# An antibody Fv against a Paenibacillus HxlR family regulator

The starting design was an antibody Fv modelled against a DNA-binding HxlR family transcriptional regulator from an unclassified Paenibacillus. It sat across two target loops and the helices and strands beside them.

Target sequence: MYCAKSQTKFEKAMAIISTRWCVLIVYQLLLGPRRFSEIESAIHISSRLLTERLKYLEHEGIVKHDWMRYSLTKKGLAMEDTIRNIENWAIN

Starting design: VH: QVQLLQGGAGLLKPSETLSLTCAVYGGSFGSYVYSWIRQPPGKGLEWIGEIHANGRTTYNPSLESRISISVDTSKNQVFLRVRFVTAADTAVYFCSGSNIDDDPNLDPDIWGQGTMVTVSS VL: DIVMTQSPLSLPVTPGEPASISCRSSQSLVEALNRQMLVWYLQKPGQAPHLLIYLASERASGVPGRFSGSGSGTDFTLKISRVEVEDVGVYYCMQPKQLPETFGQGTKLEIK

Structure prediction before any mutation:
């Protein structure tokens, strides 16, 4: 049995970013804090997938939850420029 | 501590526009999402809608066509307008705030004292 | 809309005795990380509602220890271990999971 090699910093970042739903969730939360159902309806994701993605993003320190809503952490907010650049690239 | 003080009209005729104000004191205006909730006399509570400090709103679909919620961040005020009122809009109207900040000194949930609005028949 | 159903609607109690209020939702209130999206409010006479319990079981700051919340999924309970005169008012459960936020009908707690 071969041991898996540790991932580079870039490979870890790409695991987060390359998952379609993760970036779309972060994009929604750049608009401000949102309830689960608000995210679910805005990006048309199933409840099961949204649950899985939010658990992952919370574990990665990108998303947090108060007593009502999901919001971005400081780490999550730091993705804003990257997401805006992707958006600008797609328009142009 | 952060407090909500309500103002606005109390007695209206049918078809008029209800306008209510919720003033936020004690700083930290951007630390809360603000909601309007109403309670007809002797009845339960109905959520009207909410607004974020950046102006983003979400409304109860049952009222969406008749309501608007807005903010004036320079005055730390939140507003509710309800167009084309009827007797069914008679209620006590509350504004409330739900904390979105990590500051442990801020209350997670704050409410105004309510404004009684009566629409004549 | 998620329908919230409370029982009883009227709850006369003797001070010093326990009280229990039930709340049922028409849909599961479970969210990610097993969060139970259920809130309890107390509205004392002539006042705005104030937060008692959030996430089904977490007491808000300043709420006496005699108040406790429990339950999961669609069935929730608020308990007061020993009712005091200042506990009179109307108790509401509320769900913030799905918009619009919806409230139970209320349970009026009165002293006998």
């Amino acid at each position: 049995m071969y041991c898996a090699k540790s991932q580079t910093k870039f490979e870890k970042a790409m695991a987060i970013i390359s998952t379609r739903w993760c970036v779309l969730i972060v994009y929604q939360l750049l608009l401000g804090p949102r309830r689960f159902s608000e995210i679910e309806s805005a990006i048309h994701i199933s409840s099961r997938l949204l649950t899985e993605r939010l658990k992952y993003l919370e574990h990665e320190g990108i998303v947090k939850h108060d007593w009502m809503r999901y919001s971005l952490t400081k780490k999550g907010l730091a993705m804003e420029d990257t997401i805006r650049n992707i958006e600008n690239w797609a328009i142009n | 501590q952060v407090q909500l003080l309500q103002g606005g009209a109390g007695l209206l005729k049918p078809s008029e526009t209800l306008s209510l104000t919720c003033a936020v004191y004690g700083g930290s205006f951007g630390s809360y999402v603000y909601s309007w909730i109403r309670q007809p006399p002797g009845k339960g509570l109905e959520w009207i809608g909410e607004i974020h400090a950046n102006g983003r709103t979400t409304y109860n679909p049952s009222l969406e066509s008749r309501i608007s919620i807005s903010v004036d961040t320079s005055k730390n005020q939140v507003f509710l307008r309800v167009r084309f009122v009827t007797a069914a809009d008679t209620a006590v109207y509350f504004c409330s705030g739900s904390n979105i900040d990590d500051d442990p000194n801020l209350d997670p949930d704050i409410w105004g004292q309510g404004t009684m609005v009566t629409v004549s028949s | 809309d998620i329908v919230m159903t409370q029982s009883p609607l009227s709850l006369p109690v003797t001070p010093g005795e326990p009280a229990s209020i039930s709340c049922r939702s028409s849909q599961s209130l479970v969210e990610a990380l097993n969060r139970q999206m259920l809130v309890w409010y107390l509205q004392k006479p002539g006042q705005a509602p104030h937060l008692l319990i959030y996430l089904a079981s977490e007491r808000a700051s300043g709420v006496p220890g005699r108040f406790s919340g429990s339950g999961s999924g669609t069935d929730f309970t608020l308990k007061i271990s020993r009712v005091e005169v200042e506990d009179v008012g109307v108790y509401y459960c509320m769900q913030p999971k799905q918009l619009p936020e919806t409230f139970g009908q209320g349970t009026k707690l009165e002293i006998k």

Binder residues carry H: or L: for the heavy or light chain, and target residues have no prefix. Numbering is sequential along each chain and follows no antibody scheme.

In one target loop, Pro33 lay against the heavy chain and Arg35 met glutamates from both chains. In the other, Trp67 and Met68 rested mostly on the light chain, while Arg69 faced the heavy chain. All structures and effects on binding described here came from computational prediction, and none was measured.

## Around Arg35 and Ser37

Step 1, H:E50T in CDR-H2, was predicted to impair binding. H:Glu50 had formed salt bridges with Arg35 and Arg69, despite lying near the like-charged Glu38. A short, neutral threonine probably could not stand in for it, although the variant could not be placed reliably. The starting design remained the baseline, meaning the best design so far.

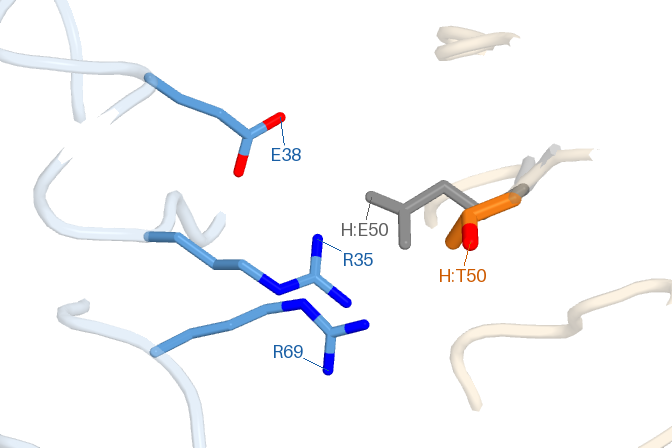
H:E50T is laid onto the earlier design's pose, with the old side chain gray, the new one orange, and target residues Arg35, Glu38 and Arg69 blue. Throughout, dashed lines are the polar contacts of just the one model drawn; the discussion ignores those that don't recur across predictions.

In step 2, L:E101R in CDR-L3 came out behind in the prediction and was dropped. The glutamate had rested against Arg35 and paired with its charge. The variant's pose was uncertain, but facing one arginine with another plausibly turned attraction into repulsion.

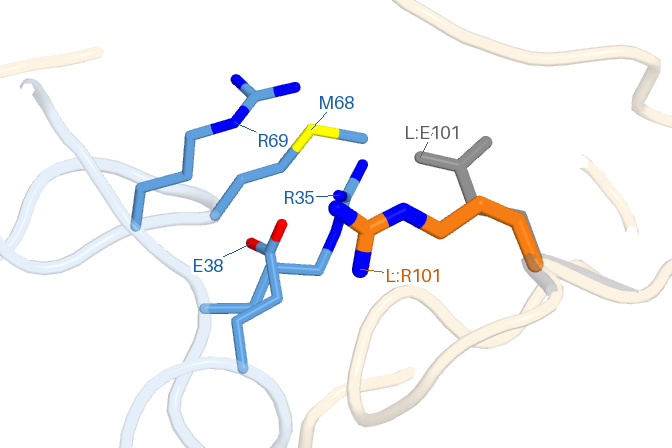
L:E101R is overlaid on the earlier pose beside Arg35, Glu38, Met68 and Arg69.

L:Q98F, also in CDR-L3, was predicted to impair binding in step 3 and was not kept. The glutamine had only grazed Ser37. A bulky aromatic ring may suit this polar spot poorly, but without a dependable pose the cause stayed unclear.

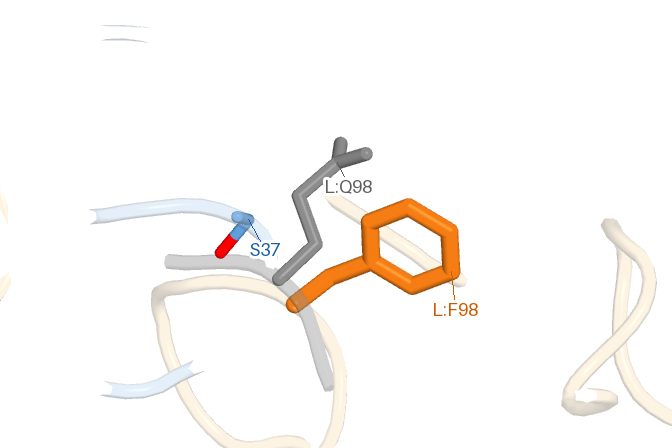
L:Q98F is shown next to Ser37.

## The surface around Pro33

Step 4 introduced H:H52V in CDR-H2, which came out ahead in the prediction and became the baseline. Valine lay against Pro33, as histidine had. Elsewhere, L:Ala32 gained contact with Phe36 and L:Pro96 with Trp67. Hydrogen bonds from H:Arg56 to the Pro33 backbone and from H:Ser98 to Arg69 disappeared, along with the salt bridge between H:Asp102 and Lys64. A compact nonpolar group may match the proline ring better, though these mixed changes do not settle the reason.

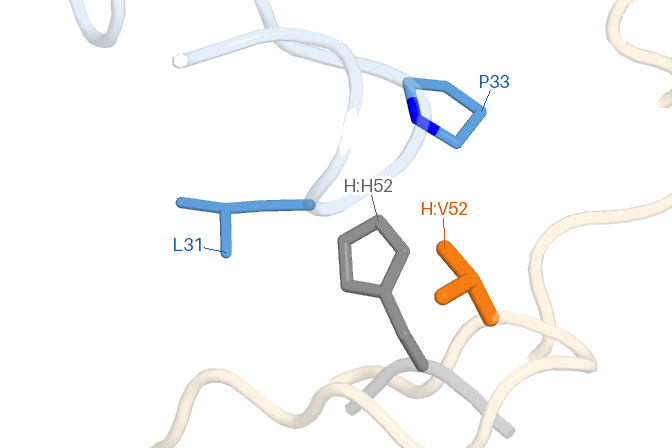
H:H52V is shown with Leu31 and Pro33.

Predicted binding stayed about level in step 5 with H:V33I/L:L55A, so neither replacement was kept. In CDR-H1, isoleucine retained valine's contacts with Pro33 and Arg69. In CDR-L2, alanine hardly reached Trp67, which leucine had leaned on. L:Arg35 picked up contact with Trp67 and H:Ser98 recovered its bond to Arg69, while H:Val52 lost Pro33. The gains and losses may have cancelled.

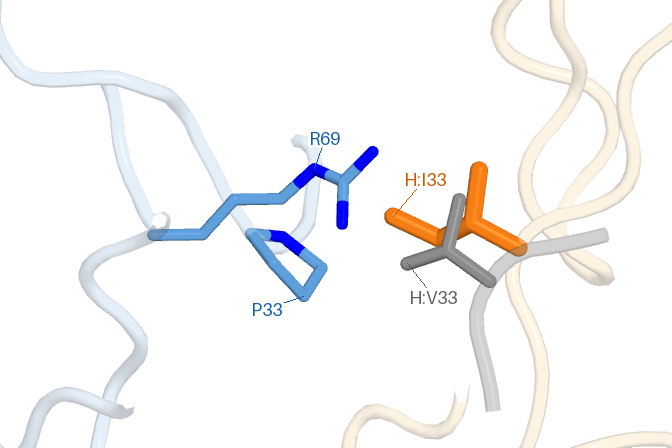
H:V33I appears beside Pro33 and Arg69.

Step 6, H:N54R in CDR-H2, was predicted to improve binding and joined the baseline. Asparagine had only skimmed Leu30, Leu31 and Gly32. Arginine hydrogen-bonded to the Leu30 backbone, lay along Leu31 and formed a salt bridge with Glu80. Its length probably let it cover nonpolar surface while bringing a positive charge to an acid that had been out of reach. H:Arg56 also gained hydrogen bonds to the backbone of Gly32 and Pro33, and H:Ser98 to Arg69.

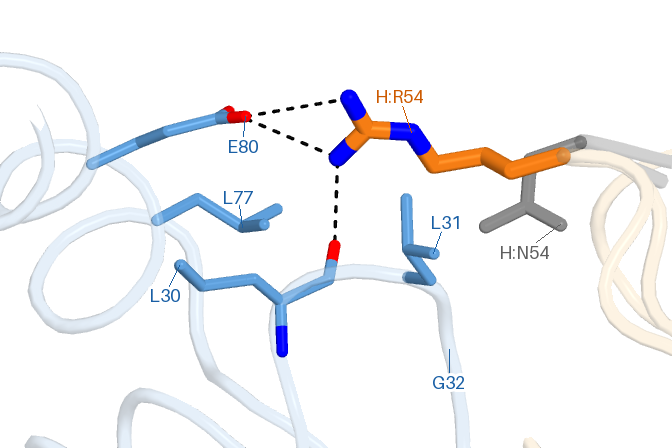
H:N54R is shown among Leu30, Leu31, Gly32, Leu77 and Glu80.

## Where CDR-H3 and CDR-L3 meet the target loops

In step 7, H:T58I/L:E101Q came out far behind in the prediction and was discarded. Heavy position 58, in CDR-H2, only brushed Glu38 with either side chain. L:Gln101 still touched Arg35, but a hydrogen bond took the place of the salt bridge. Meanwhile, H:Arg54 lost Leu31 and came near the like-charged Arg84, and H:Arg56 lost its bonds to the target backbone. A cost for removing the negative charge would fit step 2, but neither replacement was tested alone.

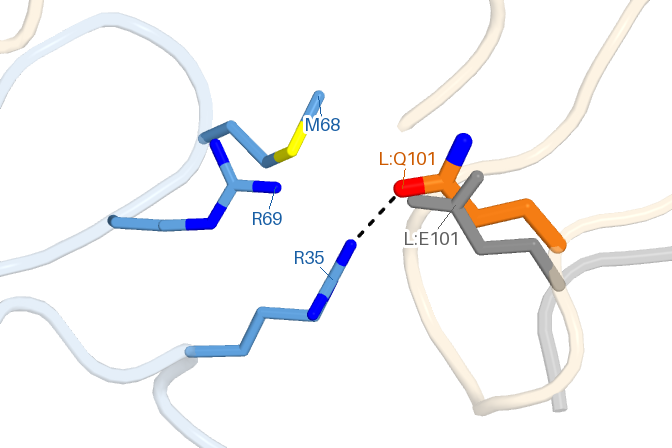
L:E101Q is drawn with Arg35, Met68 and Arg69.

H:I100K in CDR-H3, tried in step 8, was predicted to impair binding severely, leaving the baseline unchanged. Isoleucine had offered Pro33 a nonpolar surface. No trustworthy pose emerged for lysine, whose charge may be costly to bury against a proline ring.

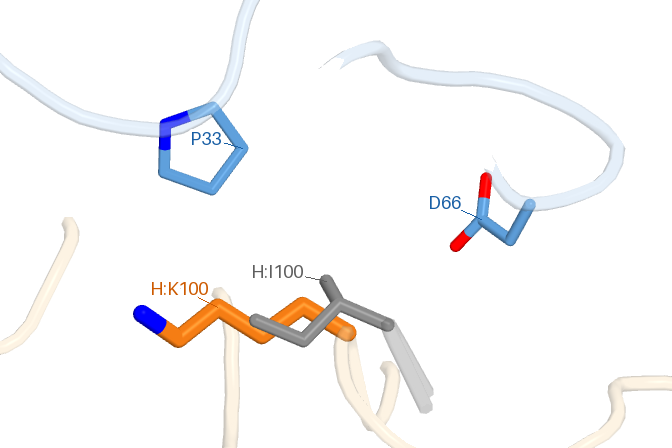
H:I100K is shown near Pro33 and Asp66.

Step 9 put L:P96R into CDR-L3; it fell behind in the prediction and was set aside. Arginine preserved proline's backbone hydrogen bond to Arg35 and its packing against Trp67 and Met68. However, it brought positive charge close to Arg35 and Arg69, which was the likely penalty. H:Val33 also lost contact with Pro33.

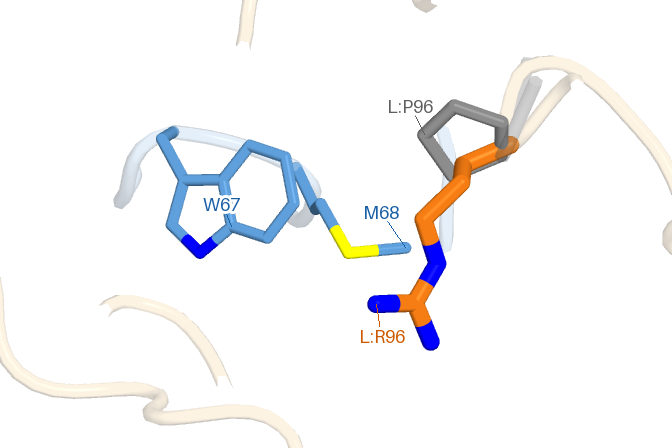
L:P96R appears with Trp67 and Met68.

The prediction placed H:P108L/L:L99I far behind the baseline in step 10, and both were dropped. In CDR-H3, proline had marginal contact with Trp67, and leucine found no consistent partner. In CDR-L3, isoleucine lay against Arg35 and Glu38, as leucine had. H:Thr58 gained a hydrogen bond to Glu38, H:Asn105 met Asp66 and H:Asp107 met Met68, while H:Val33 lost Pro33 and H:Ser98 lost its bond to Arg69. Removing the proline may have reshaped CDR-H3, but the effects of the pair could not be separated.

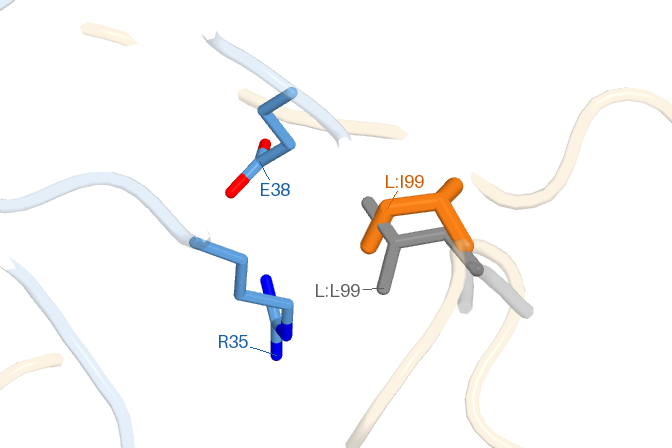
L:L99I is shown beside Arg35 and Glu38.

## The light chain face and the Asp66 edge

Step 11 combined H:D102S/L:L33E, which was predicted to improve binding, and both entered the baseline. In CDR-H3, aspartate had pressed against Asp66, whereas serine scarcely touched it. In CDR-L1, leucine had only grazed Lys55, His65 and Tyr70, whereas glutamate settled against Lys55, though without a salt bridge.

H:Asp103 now packed against Trp67 and hydrogen-bonded to its backbone, while itself coming near Asp66. H:Val33 lost Pro33, and H:Ser98 lost its bond to Arg69. Better charge matching at either replaced position could explain the gain, as could the new hold on Trp67, so the credit belongs to the pair.

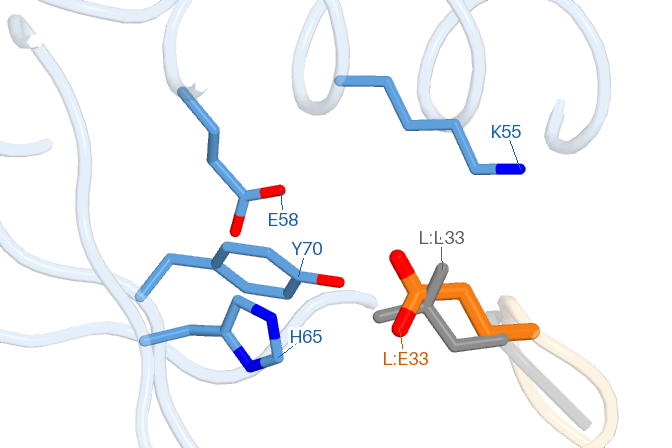
L:L33E is shown with Lys55, Glu58, His65 and Tyr70.

L:L99V in CDR-L3 made little predicted difference in step 12, so leucine stayed. Valine kept the packing against Arg35 and Glu38, suggesting that a smaller aliphatic group was enough. This tolerance hints that H:P108L was the costlier part of step 10, without proving it.

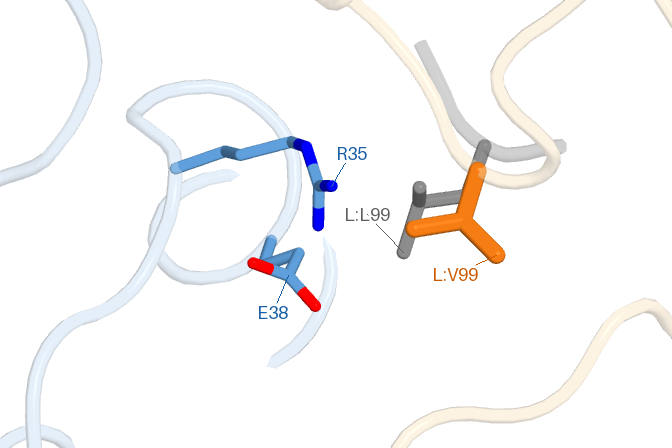
L:L99V is drawn next to Arg35 and Glu38.

In step 13, L:A32S in CDR-L1 came out about even in the prediction and was not adopted. Serine retained alanine's contact with Phe36 and added a hydrogen bond to Thr51. That bond may only have repaid the cost of taking the hydroxyl out of water.

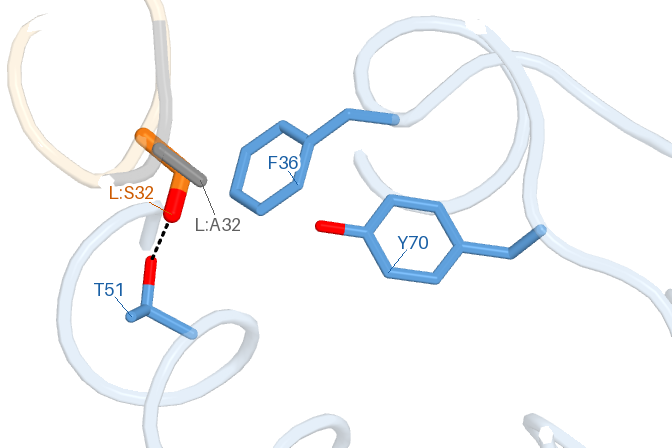
L:A32S appears among Phe36, Thr51 and Tyr70.

Step 14, L:K97T in CDR-L3, left predicted binding essentially unchanged, and lysine was retained. Both residues hydrogen-bonded to Ser37 through their own backbone, which probably explains why the side chain mattered little.

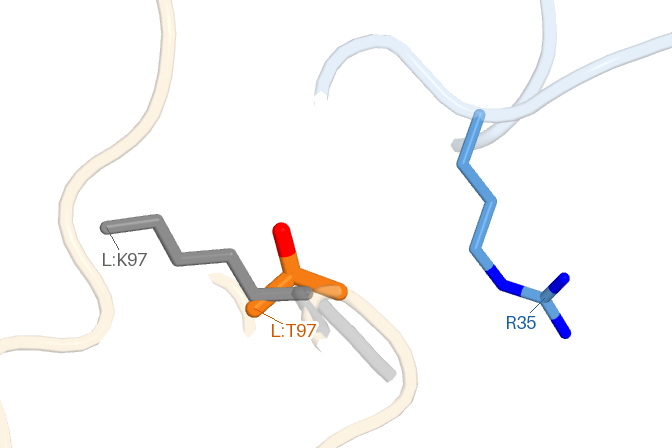
L:K97T is shown with the target's Arg35.

With H:D103N in CDR-H3, step 15 roughly tied the baseline in the prediction and was not carried forward. Asparagine kept the packing against Trp67 and the bond to its backbone, while removing a like charge near Asp66. Shape and hydrogen bonding seemed to matter more than charge here.

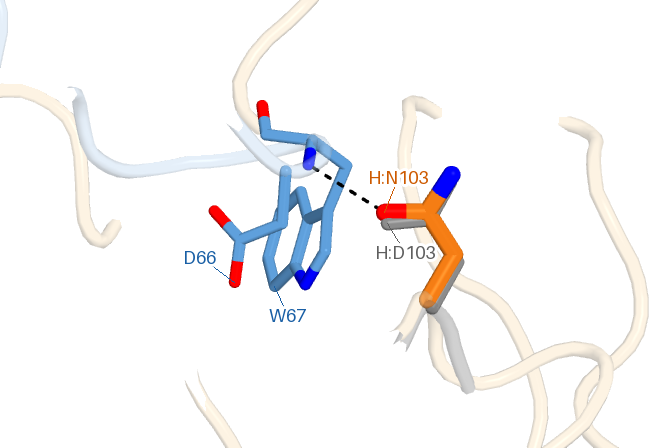
H:D103N is drawn beside Asp66 and Trp67.

## Tyr70 and the charged patch around Glu38

Step 16, L:R35M/L:L99Y, was predicted to impair binding greatly and was discarded. In CDR-L1, L:Arg35 had hydrogen-bonded to Tyr70, whereas methionine merely brushed Trp67. In CDR-L3, tyrosine kept leucine's contacts with the target's Arg35 and Glu38. L:Glu33 shifted from Lys55 to Thr51, and H:Glu50 no longer lay close to Glu38. The lost hydrogen bond, the larger ring or both could have been responsible.

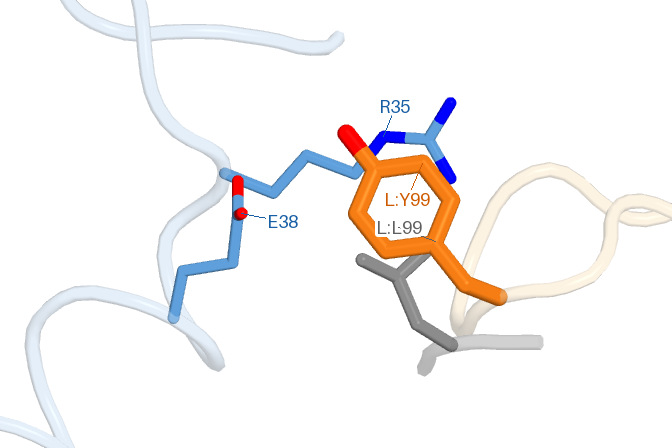
L:L99Y is shown with the target's Arg35 and Glu38.

H:E50K in CDR-H2 came out far behind in the prediction in step 17, and the baseline stood. It put a positive charge where glutamate had bridged Arg35 and Arg69, and the complex could not be modelled with confidence. Together with the milder loss for threonine on the starting design, this suggests that complementing the arginines outweighed any repulsion from Glu38.

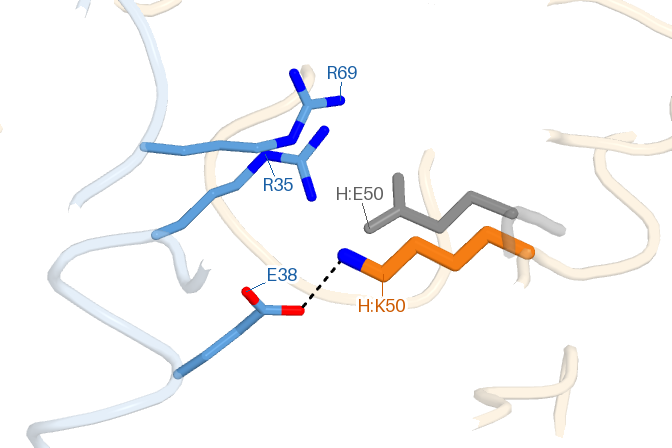
H:E50K is shown with Arg35, Glu38 and Arg69.

## The whole interface

The best design was the baseline set in step 11, carrying H:H52V/H:N54R/H:D102S/L:L33E. It came out far ahead of the start in the prediction, with a confidently modelled interface.

Final design: VH: QVQLLQGGAGLLKPSETLSLTCAVYGGSFGSYVYSWIRQPPGKGLEWIGEIVARGRTTYNPSLESRISISVDTSKNQVFLRVRFVTAADTAVYFCSGSNIDSDPNLDPDIWGQGTMVTVSS VL: DIVMTQSPLSLPVTPGEPASISCRSSQSLVEAENRQMLVWYLQKPGQAPHLLIYLASERASGVPGRFSGSGSGTDFTLKISRVEVEDVGVYYCMQPKQLPETFGQGTKLEIK

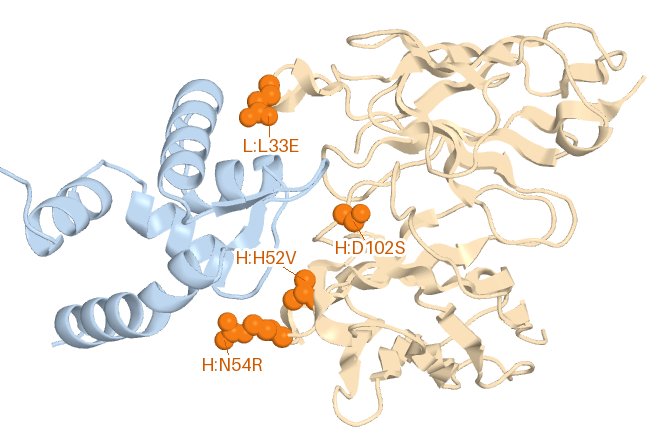
The whole final complex is shown with the target pale blue, the binder pale orange and the side chains that differ from the start as orange spheres.

The predictions favored acidic side chains at H:Glu50, facing Arg35 and Arg69, and at L:Glu101, facing Arg35. Around Pro33 they favored nonpolar H:Val52 and H:Ile100, with the long, positive H:Arg54 reaching Glu80 and H:Arg56 bonding to the target backbone. Trp67 was held largely by nonpolar and aromatic groups: L:Met37, L:Val39, L:Tyr54, L:Leu55, L:Pro96 and H:Pro104. Neutral H:Ser102 near Asp66 and acidic L:Glu33 near Lys55 were favored as a pair. Modest replacements were tolerated at light positions 32, 97 and 99 and heavy position 103, but brought no clear gain.

The predictions argued against removing or reversing the negative charges facing Arg35, adding positive charge at light position 96 or heavy position 100, and placing phenylalanine at light position 98. They also favored keeping H:Pro108 and L:Arg35, though less certainly, because each was replaced only as part of a pair.